# Recognition of a WXG100 Protein by a Three-Helix Minibinder

The target is a member of the family "Proteins of 100 residues with WXG".

Target sequence: MWGANVEELRGLGQTLQQKADEIRTTMQNLNSQIQGVPWEGPDAQQFKGSDWPAAQTQLNNVAQTLTDAGQKATQNAQQQEQASNG

Starting binder, the first baseline: SSNPASPTELLKILLSLKDMSAEEREETVKDVIRDYEKSDPGSPESIIIEELIILIIIFAEAL

Computed backbone of the complex, before any changes:
């Protein structure tokens, strides 16, 4: 056994993908709020034009990494299940 | 004038979470929430600040 059973790998895969989706959803909500709030001035312009777009890029990369890890854990669970059957 | 936690400051905290230990992340999240609870919620950027704090909590849990 690879130090985890099939149920634990499947659960980890689901949790990682769920957290990636939560990050994406919160980012979408925040992006909409940033576009819509009447927050103006030099600080607002820098945040909307530079700070937030740069952070979105990094957060999207993290969310994708979590999705990929979750998919890998699910694939490993399937492979272990198939190995047990065969 | 001066704010305890600006949206830019919260973004810096968010992006630094991956470099912290689990204990530092827990302490940072608690400090961010406490500071926000003491702040004046009447500003236009308060909605952005709230959503950034939610994102900080989610991101810290994912790490």
């Amino acid at each position: 056994m690879w130090g985890a059973n099939v149920e634990e790998l499947r659960g980890l895969g689901q949790t990682l993908q769920q957290k990636a989706d939560e990050i994406r959803t919160t980012m979408q909500n925040l992006n909409s709020q940033i576009q819509g709030v009447p927050w103006e001035g030099p600080d607002a312009q820098q945040f909307k034009g530079s700070d937030w777009p740069a952070a979105q890029t990094q957060l999207n990369n993290v969310a994708q990494t979590l999705t990929d890890a979750g998919q890998k854990a699910t694939q490993n669970a399937q492979q272990q299940e198939q190995a047990s059957n065969g | 004038s001066s704010n305890p936690a600006s949206p830019t400051e919260l973004l810096k905290i968010l992006l630094s979470l991956k470099d912290m230990s689990a204990e530092e992340r827990e302490e940072t999240v608690k400090d961010v929430i406490r500071d926000y609870e003491k702040s004046d919620p009447g500003s236009p950027e308060s909605i952005i600040i709230e959503e950034l704090i939610i994102l900080i909590i989610i991101f810290a849990e994912a790490l």

Every structure here is a computed model, and every effect on binding is a computational judgement, drawn from how a structure prediction model rated the interface and not from a measurement.

## p.Glu45Asp with p.Glu51Ala

This variant scored below the baseline, which was kept. Both changes lay in the binder's helix 3. Asp45 still met the target's Trp39, as Glu45 had, and Ala51 still met the target's Leu30. Elsewhere, the binder's Ile58 gained the target's Thr26, while Pro44 lost the target's Pro38. With both altered positions keeping their partners, the contacts offer no clear reason for the decline, and the two changes cannot be separated.

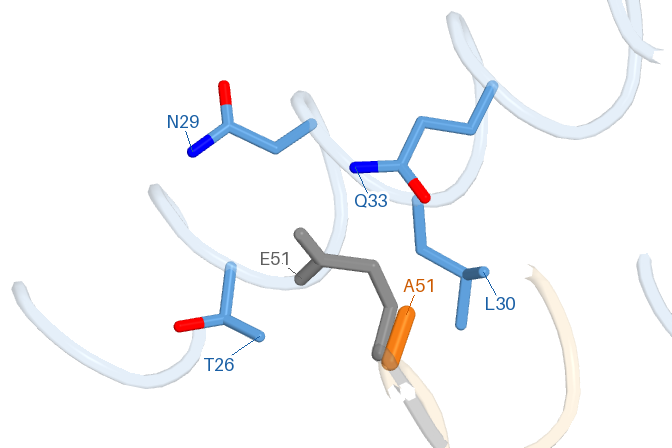
p.Glu51Ala, with the old side chain in gray, the new one in orange and target residues including Leu30 and Gln33 in blue. Here and below, any dashes link polar atoms that lie close in one sampled model; the discussion ignores those that don't recur across predictions.

## p.Glu51Gln with p.Leu52Lys

The pair was predicted to be severely damaging, and the baseline stood. In the baseline, the binder's Glu51 touched the target's Leu30, and its helix 3 neighbor Leu52 sat against the target's Leu30 and Phe47. The variant's model was too uncertain for new contacts to be read. A likely contributor is the charge of Lys52, which suits a nonpolar setting poorly, although the part played by Gln51 remains unknown.

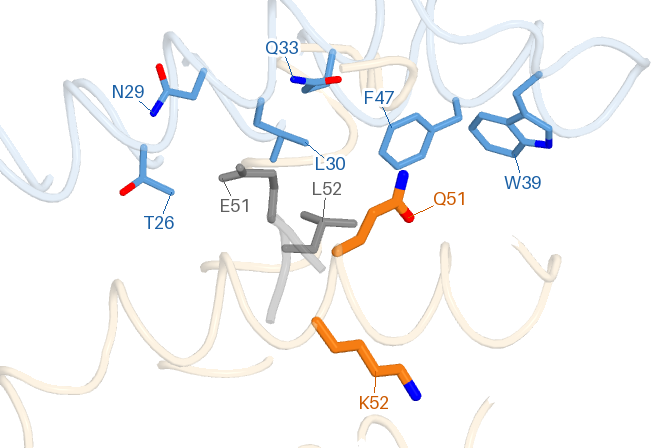
p.Glu51Gln and p.Leu52Lys laid onto the earlier design's pose, near the target's Leu30 and Phe47.

## p.Ile47Thr with p.Glu51Val

By the score, this variant was neither superior nor inferior, and it was not carried forward. On helix 3, Ile47 had touched the target's Gln33 and Val37; Thr47 kept only Gln33. Val51 retained the contact that Glu51 had made with the target's Leu30. Threonine's smaller, more polar side chain may explain the lost contact with Val37, but that loss brought no clear penalty in this combination.

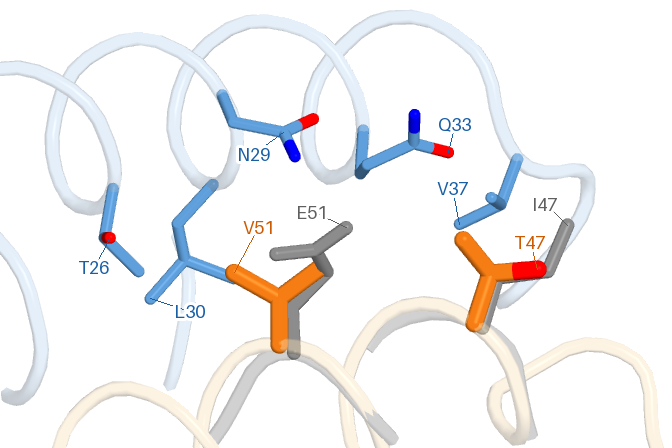
p.Ile47Thr and p.Glu51Val, with the target's Leu30, Gln33 and Val37 among the residues drawn.

## p.Leu15Phe with p.Leu55Ala

This combination came out behind in the prediction, leaving the baseline in place. Phe15, on helix 1, kept Leu15's contacts with the target's Ala55 and Gln58. On helix 3, Leu55 had packed against the target's Ile23, Thr26 and Met27, whereas Ala55 came only marginally near Thr26 and Leu30. Nearby, the binder's Glu51 gained the target's Gln33 and Ile47 lost it. Alanine's smaller nonpolar surface probably contributed, though Phe15 was not tested separately.

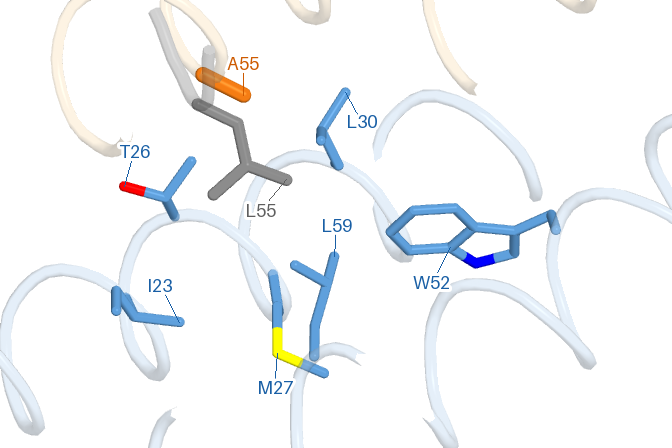
p.Leu55Ala beside target residues including Ile23, Thr26, Met27 and Leu30.

## p.Leu11Phe with p.Glu45His

The score fell far below the baseline, so neither change was retained. Leu11, on helix 1, had packed among the target's Phe47, Asp51, Trp52 and Ala55, while Glu45, on helix 3, had met the target's Trp39. No dependable arrangement emerged for the variant, so its own contacts cannot be described. Phenylalanine is bulkier than leucine and may have fitted this site poorly, but His45 could also have mattered.

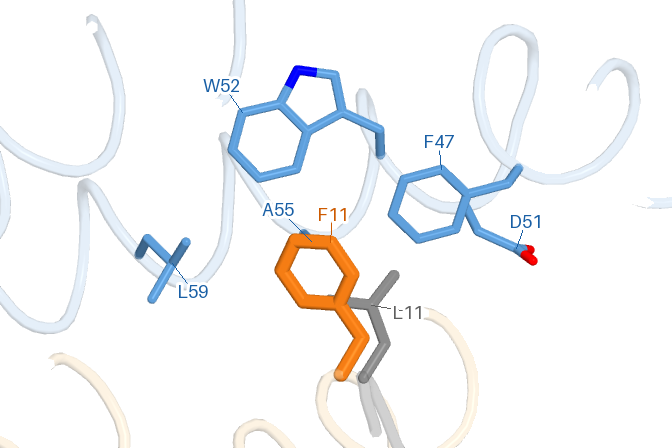
p.Leu11Phe near the target's Phe47, Asp51, Trp52 and Ala55.

## p.Ile47Pro with p.Ile54Lys

This variant scored above the baseline and replaced it, carrying Pro47 and Lys54 forward. Pro47 preserved Ile47's contacts with the target's Gln33 and Val37. Lys54, also on helix 3, remained only loosely near the target's Thr26, as Ile54 had been. Elsewhere in the binder, Ile48 gained the target's Gln33, Glu51 gained Asn29, and Ala62 gained Leu66. These additions are consistent with a better-matched helix 3, but they do not show which change helped.

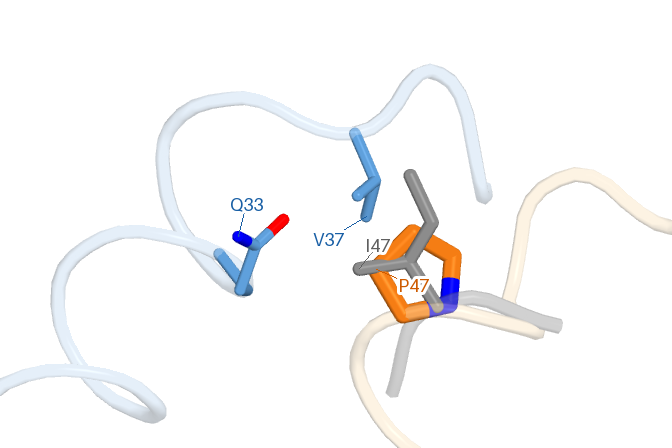
p.Ile47Pro with the target's Gln33 and Val37.

## p.Glu45Leu with p.Pro47Arg

The prediction placed this variant level with the baseline, which was left unchanged. Leu45 kept the contact with the target's Trp39. Arg47 held on to the target's Gln33 but lost Val37, perhaps because a charged side chain is a weaker match for nonpolar valine. The binder's Pro44 also lost the target's Trp39, and Ile48 lost both Trp39 and Phe47. Why so many losses left the score unmoved is not evident from the contacts.

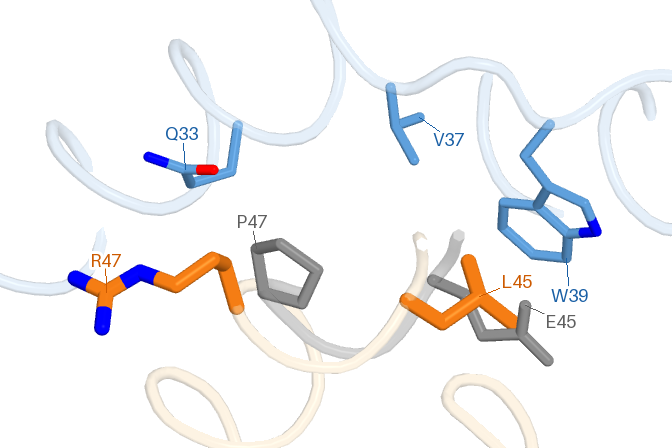
p.Glu45Leu and p.Pro47Arg, with the target's Gln33, Val37 and Trp39.

## p.Leu14Ser with p.Ile48Ser

Here the prediction was heavily damaging, and the baseline was retained. Leu14, on helix 1, had touched the target's Leu59. Ile48, on helix 3, had a much broader footprint: the target's Leu30, Gln33, Ile34, Val37, Trp39 and Phe47. The model of the variant gave no trustworthy placement for either serine. Replacing Ile48 with a small, polar residue probably removed valuable nonpolar packing, although the accompanying change prevents a firm assignment.

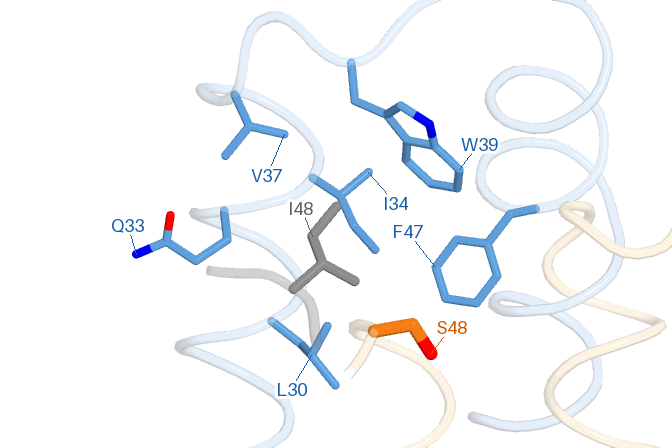
p.Ile48Ser laid onto the earlier design's pose, near target residues including Leu30, Val37, Trp39 and Phe47.

## p.Leu15His with p.Ile48Gln

This pair also finished far behind the baseline and was set aside. Leu15, on helix 1, had packed against the target's Ala55 and Gln58; Ile48 had occupied the same broad, largely nonpolar site described above. Once more, the predicted complex was too unsure to supply new contacts. Glutamine is longer than serine but still polar, so a mismatch at position 48 is a plausible common cause. His15 may have added to the harm.

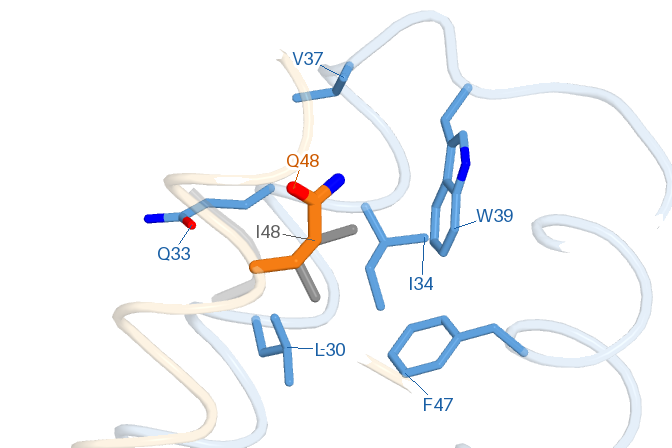
p.Ile48Gln near target residues including Leu30, Ile34, Val37, Trp39 and Phe47.

## p.Glu26Arg with p.Glu51Asp and p.Phe59Ile

The three changes together were predicted to be advantageous, and all entered the new baseline. Position 26, on helix 2, had no steady target contact before or after. On helix 3, Asp51 kept the target's Leu30, exchanged Asn29 for Thr26 and gained a hydrogen bond to Gln33. Ile59 kept the target's Val62 and added Ile23, a plausible nonpolar match. The binder's Ile48 lost Gln33. The benefit cannot be assigned to any one change.

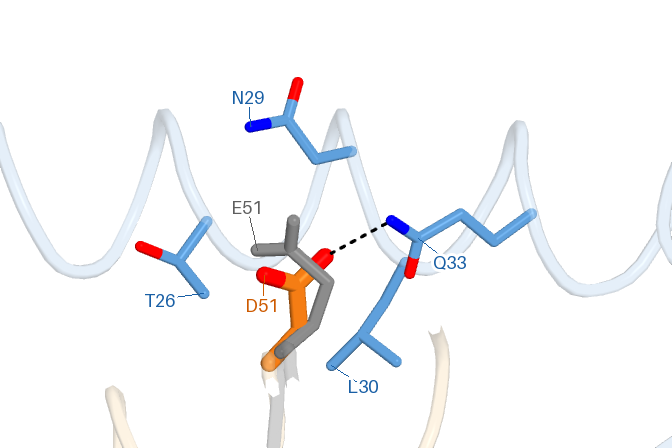
p.Glu51Asp with the target's Thr26, Asn29, Leu30 and Gln33.

## p.Leu11Phe with p.Pro47Met

This variant was strongly inferior by the score, and the baseline remained. Phe11 kept the target's Phe47, Asp51 and Ala55 but lost Trp52. Met47 kept the target's Gln33 and lost Val37, while the binder's Leu15 lost Ala55. Phe11 had now accompanied two large declines with different partners, which strengthens the inference that its extra bulk is unwelcome. Met47 may still have contributed.

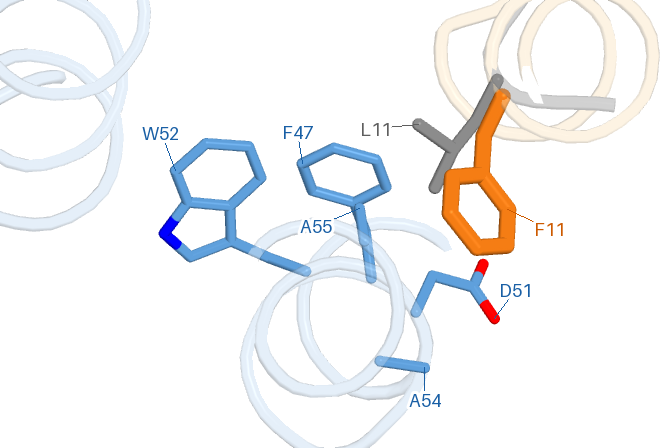
p.Leu11Phe near target residues including Phe47, Asp51, Trp52 and Ala55.

## p.Ser39Asn with p.Asp51Glu

This variant was predicted to be tolerated, with no meaningful shift in score, and the baseline kept Ser39 and Asp51. Position 39, in a loop, had no steady target contact with either residue. Glu51 met the target's Thr26, Asn29 and Leu30 but lacked Asp51's hydrogen bond to Gln33. The binder's Ile59 also lost Val62. The added reach of glutamate may have offset the missing hydrogen bond, at least in part.

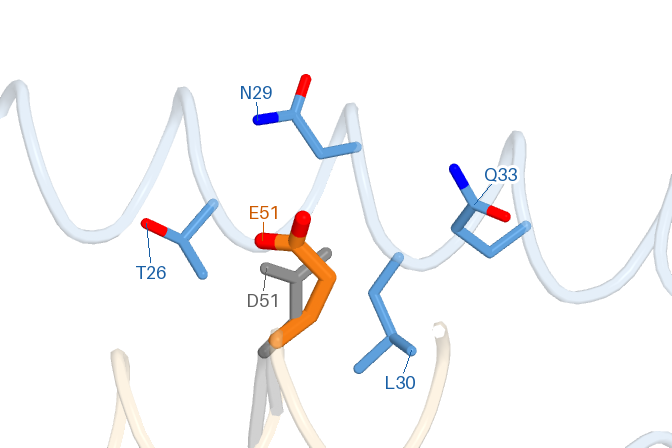
p.Asp51Glu with the target's Thr26, Asn29, Leu30 and Gln33.

## p.Asp31Arg with p.Asp35Gly

The score barely distinguished this variant from the baseline, and neither change was adopted. Both positions lay on helix 2 without steady target contacts, before or after. Even reversing the charge at position 31 had little apparent effect, plausibly because the site is away from the interface. The hydrogen bond between the binder's Thr8 and the target's Asp51 did disappear from the model, for reasons the contacts do not reveal.

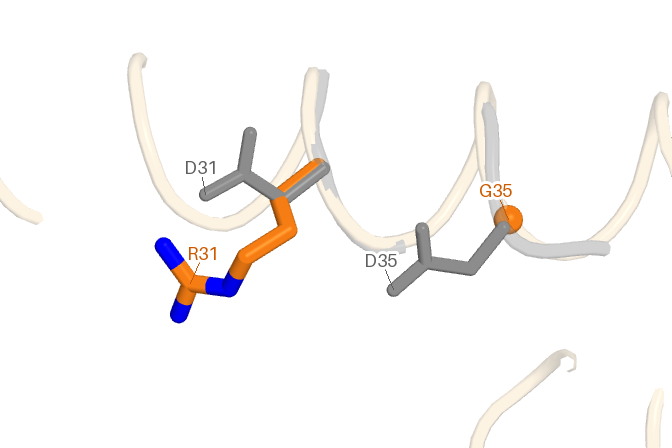
p.Asp31Arg and p.Asp35Gly, with no target residue close enough to be drawn.

## p.Ser2Pro with p.Leu14Thr

This variant was superior by the score, so Pro2 and Thr14 joined the baseline. Position 2, in a loop, made no steady target contact in either form. On helix 1, Leu14 had packed against the target's Leu59, while Thr14 made only a marginal approach to it. The binder's Leu55 gained the target's Leu30, but Asp51 lost its hydrogen bond to Gln33. This mixed exchange does not explain the improvement.

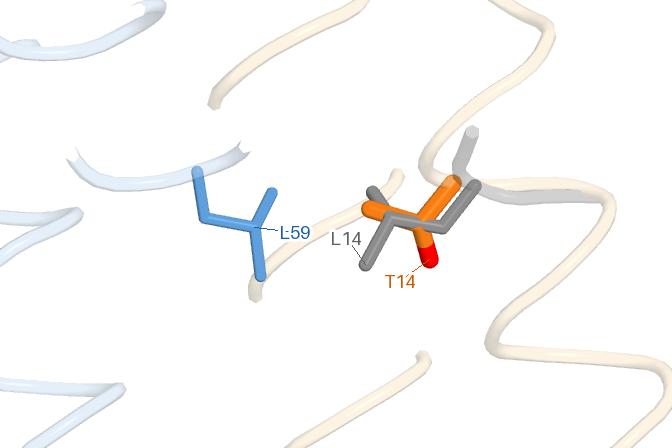
p.Leu14Thr with the target's Leu59.

## p.Pro47Val with p.Ile58Ala and p.Ala62Phe

The triple change was predicted to be highly damaging and was not kept. All three positions were on helix 3. Val47 kept the target's Gln33 but lost Val37. Ala58 kept Glu22 but lost Lys19 and Ile23, consistent with its smaller side chain. Phe62 kept Lys19, gained Leu16 and lost Leu66. Asp51 regained its hydrogen bond to Gln33, yet the binder's Ile48, Leu52 and Lys54 lost Leu30, Phe47 and Thr26, respectively. No single change can be blamed.

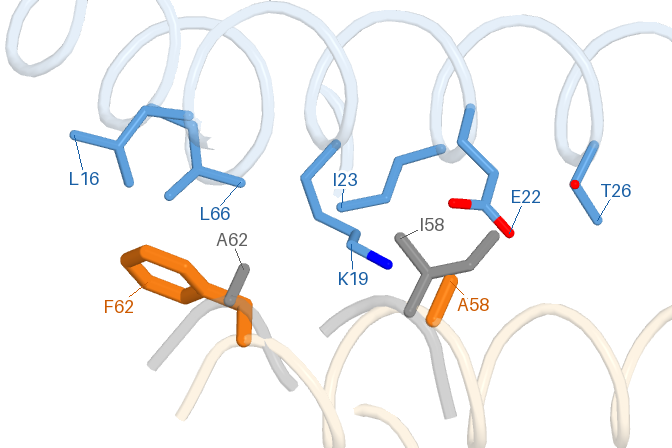
p.Ile58Ala and p.Ala62Phe near target residues including Leu16, Lys19, Ile23 and Leu66.

## p.Ile33Arg with p.Ser46Ala

This variant and the baseline were nearly indistinguishable in the prediction, so the baseline stayed. Ile33, on helix 2, and Ser46, on helix 3, had no steady target contacts, and neither did Arg33 or Ala46. Their distance from the target's surface plausibly explains the small effect, despite the change from a nonpolar to a charged residue at position 33.

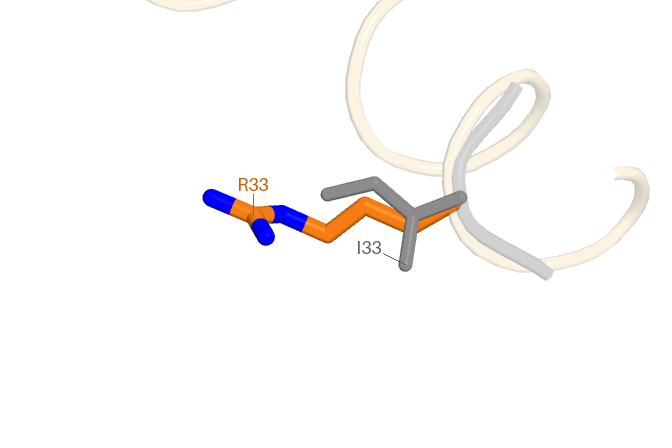
p.Ile33Arg, with no target residue close enough to be drawn.

## The Resulting Binder

The best design was the baseline established with Pro2 and Thr14. It also carried Arg26, Pro47, Asp51, Lys54 and Ile59, and it scored far above the starting binder.

Final binder sequence: SPNPASPTELLKITLSLKDMSAEERRETVKDVIRDYEKSDPGSPESPIIEDLIKLIIIIAEAL

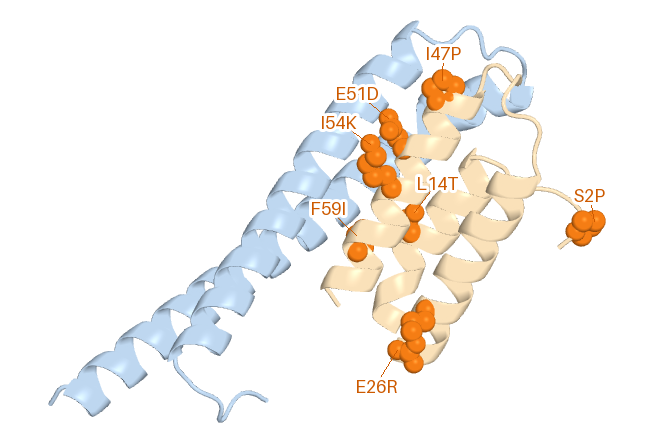
The whole final complex, with the target in pale blue, the binder in pale orange and the side chains that differ from the start as orange spheres.

## What This Target Wants from a Binder

The predictions favor a nonpolar core on the binder's helices 1 and 3. Ile48 is central, spanning the target's Leu30, Gln33, Ile34, Val37, Trp39 and Phe47; both polar replacements accompanied large declines. Leu11 suits the site formed by Phe47, Asp51, Trp52 and Ala55, where phenylalanine twice coincided with a steep loss. Leu52 and Leu55 appear to need nonpolar bulk, while Ile59 fits beside Ile23 and Val62. Trimming Ile58 or enlarging Ala62 looks risky, though those changes were tested only together and with Val47.

Other positions are more permissive. Asp51 belonged to an improved combination, but glutamate and valine were also tolerated in some settings, so a negative charge is not clearly essential. Pro47 appeared in an improved pair, yet threonine and arginine each left the score level with the baseline of the time. Leucine at position 45 was likewise tolerated alongside Arg47. Thr14 shows that the original leucine contact with Leu59 was dispensable in at least one combination. At the edge, Glu61 forms a salt bridge with the target's Lys19, a sensible charge match that was never tested by substitution.

The predictions therefore favor preserving the nonpolar core, avoiding polar residues at position 48 and extra bulk at position 11, and exploring the positions without target contacts more freely.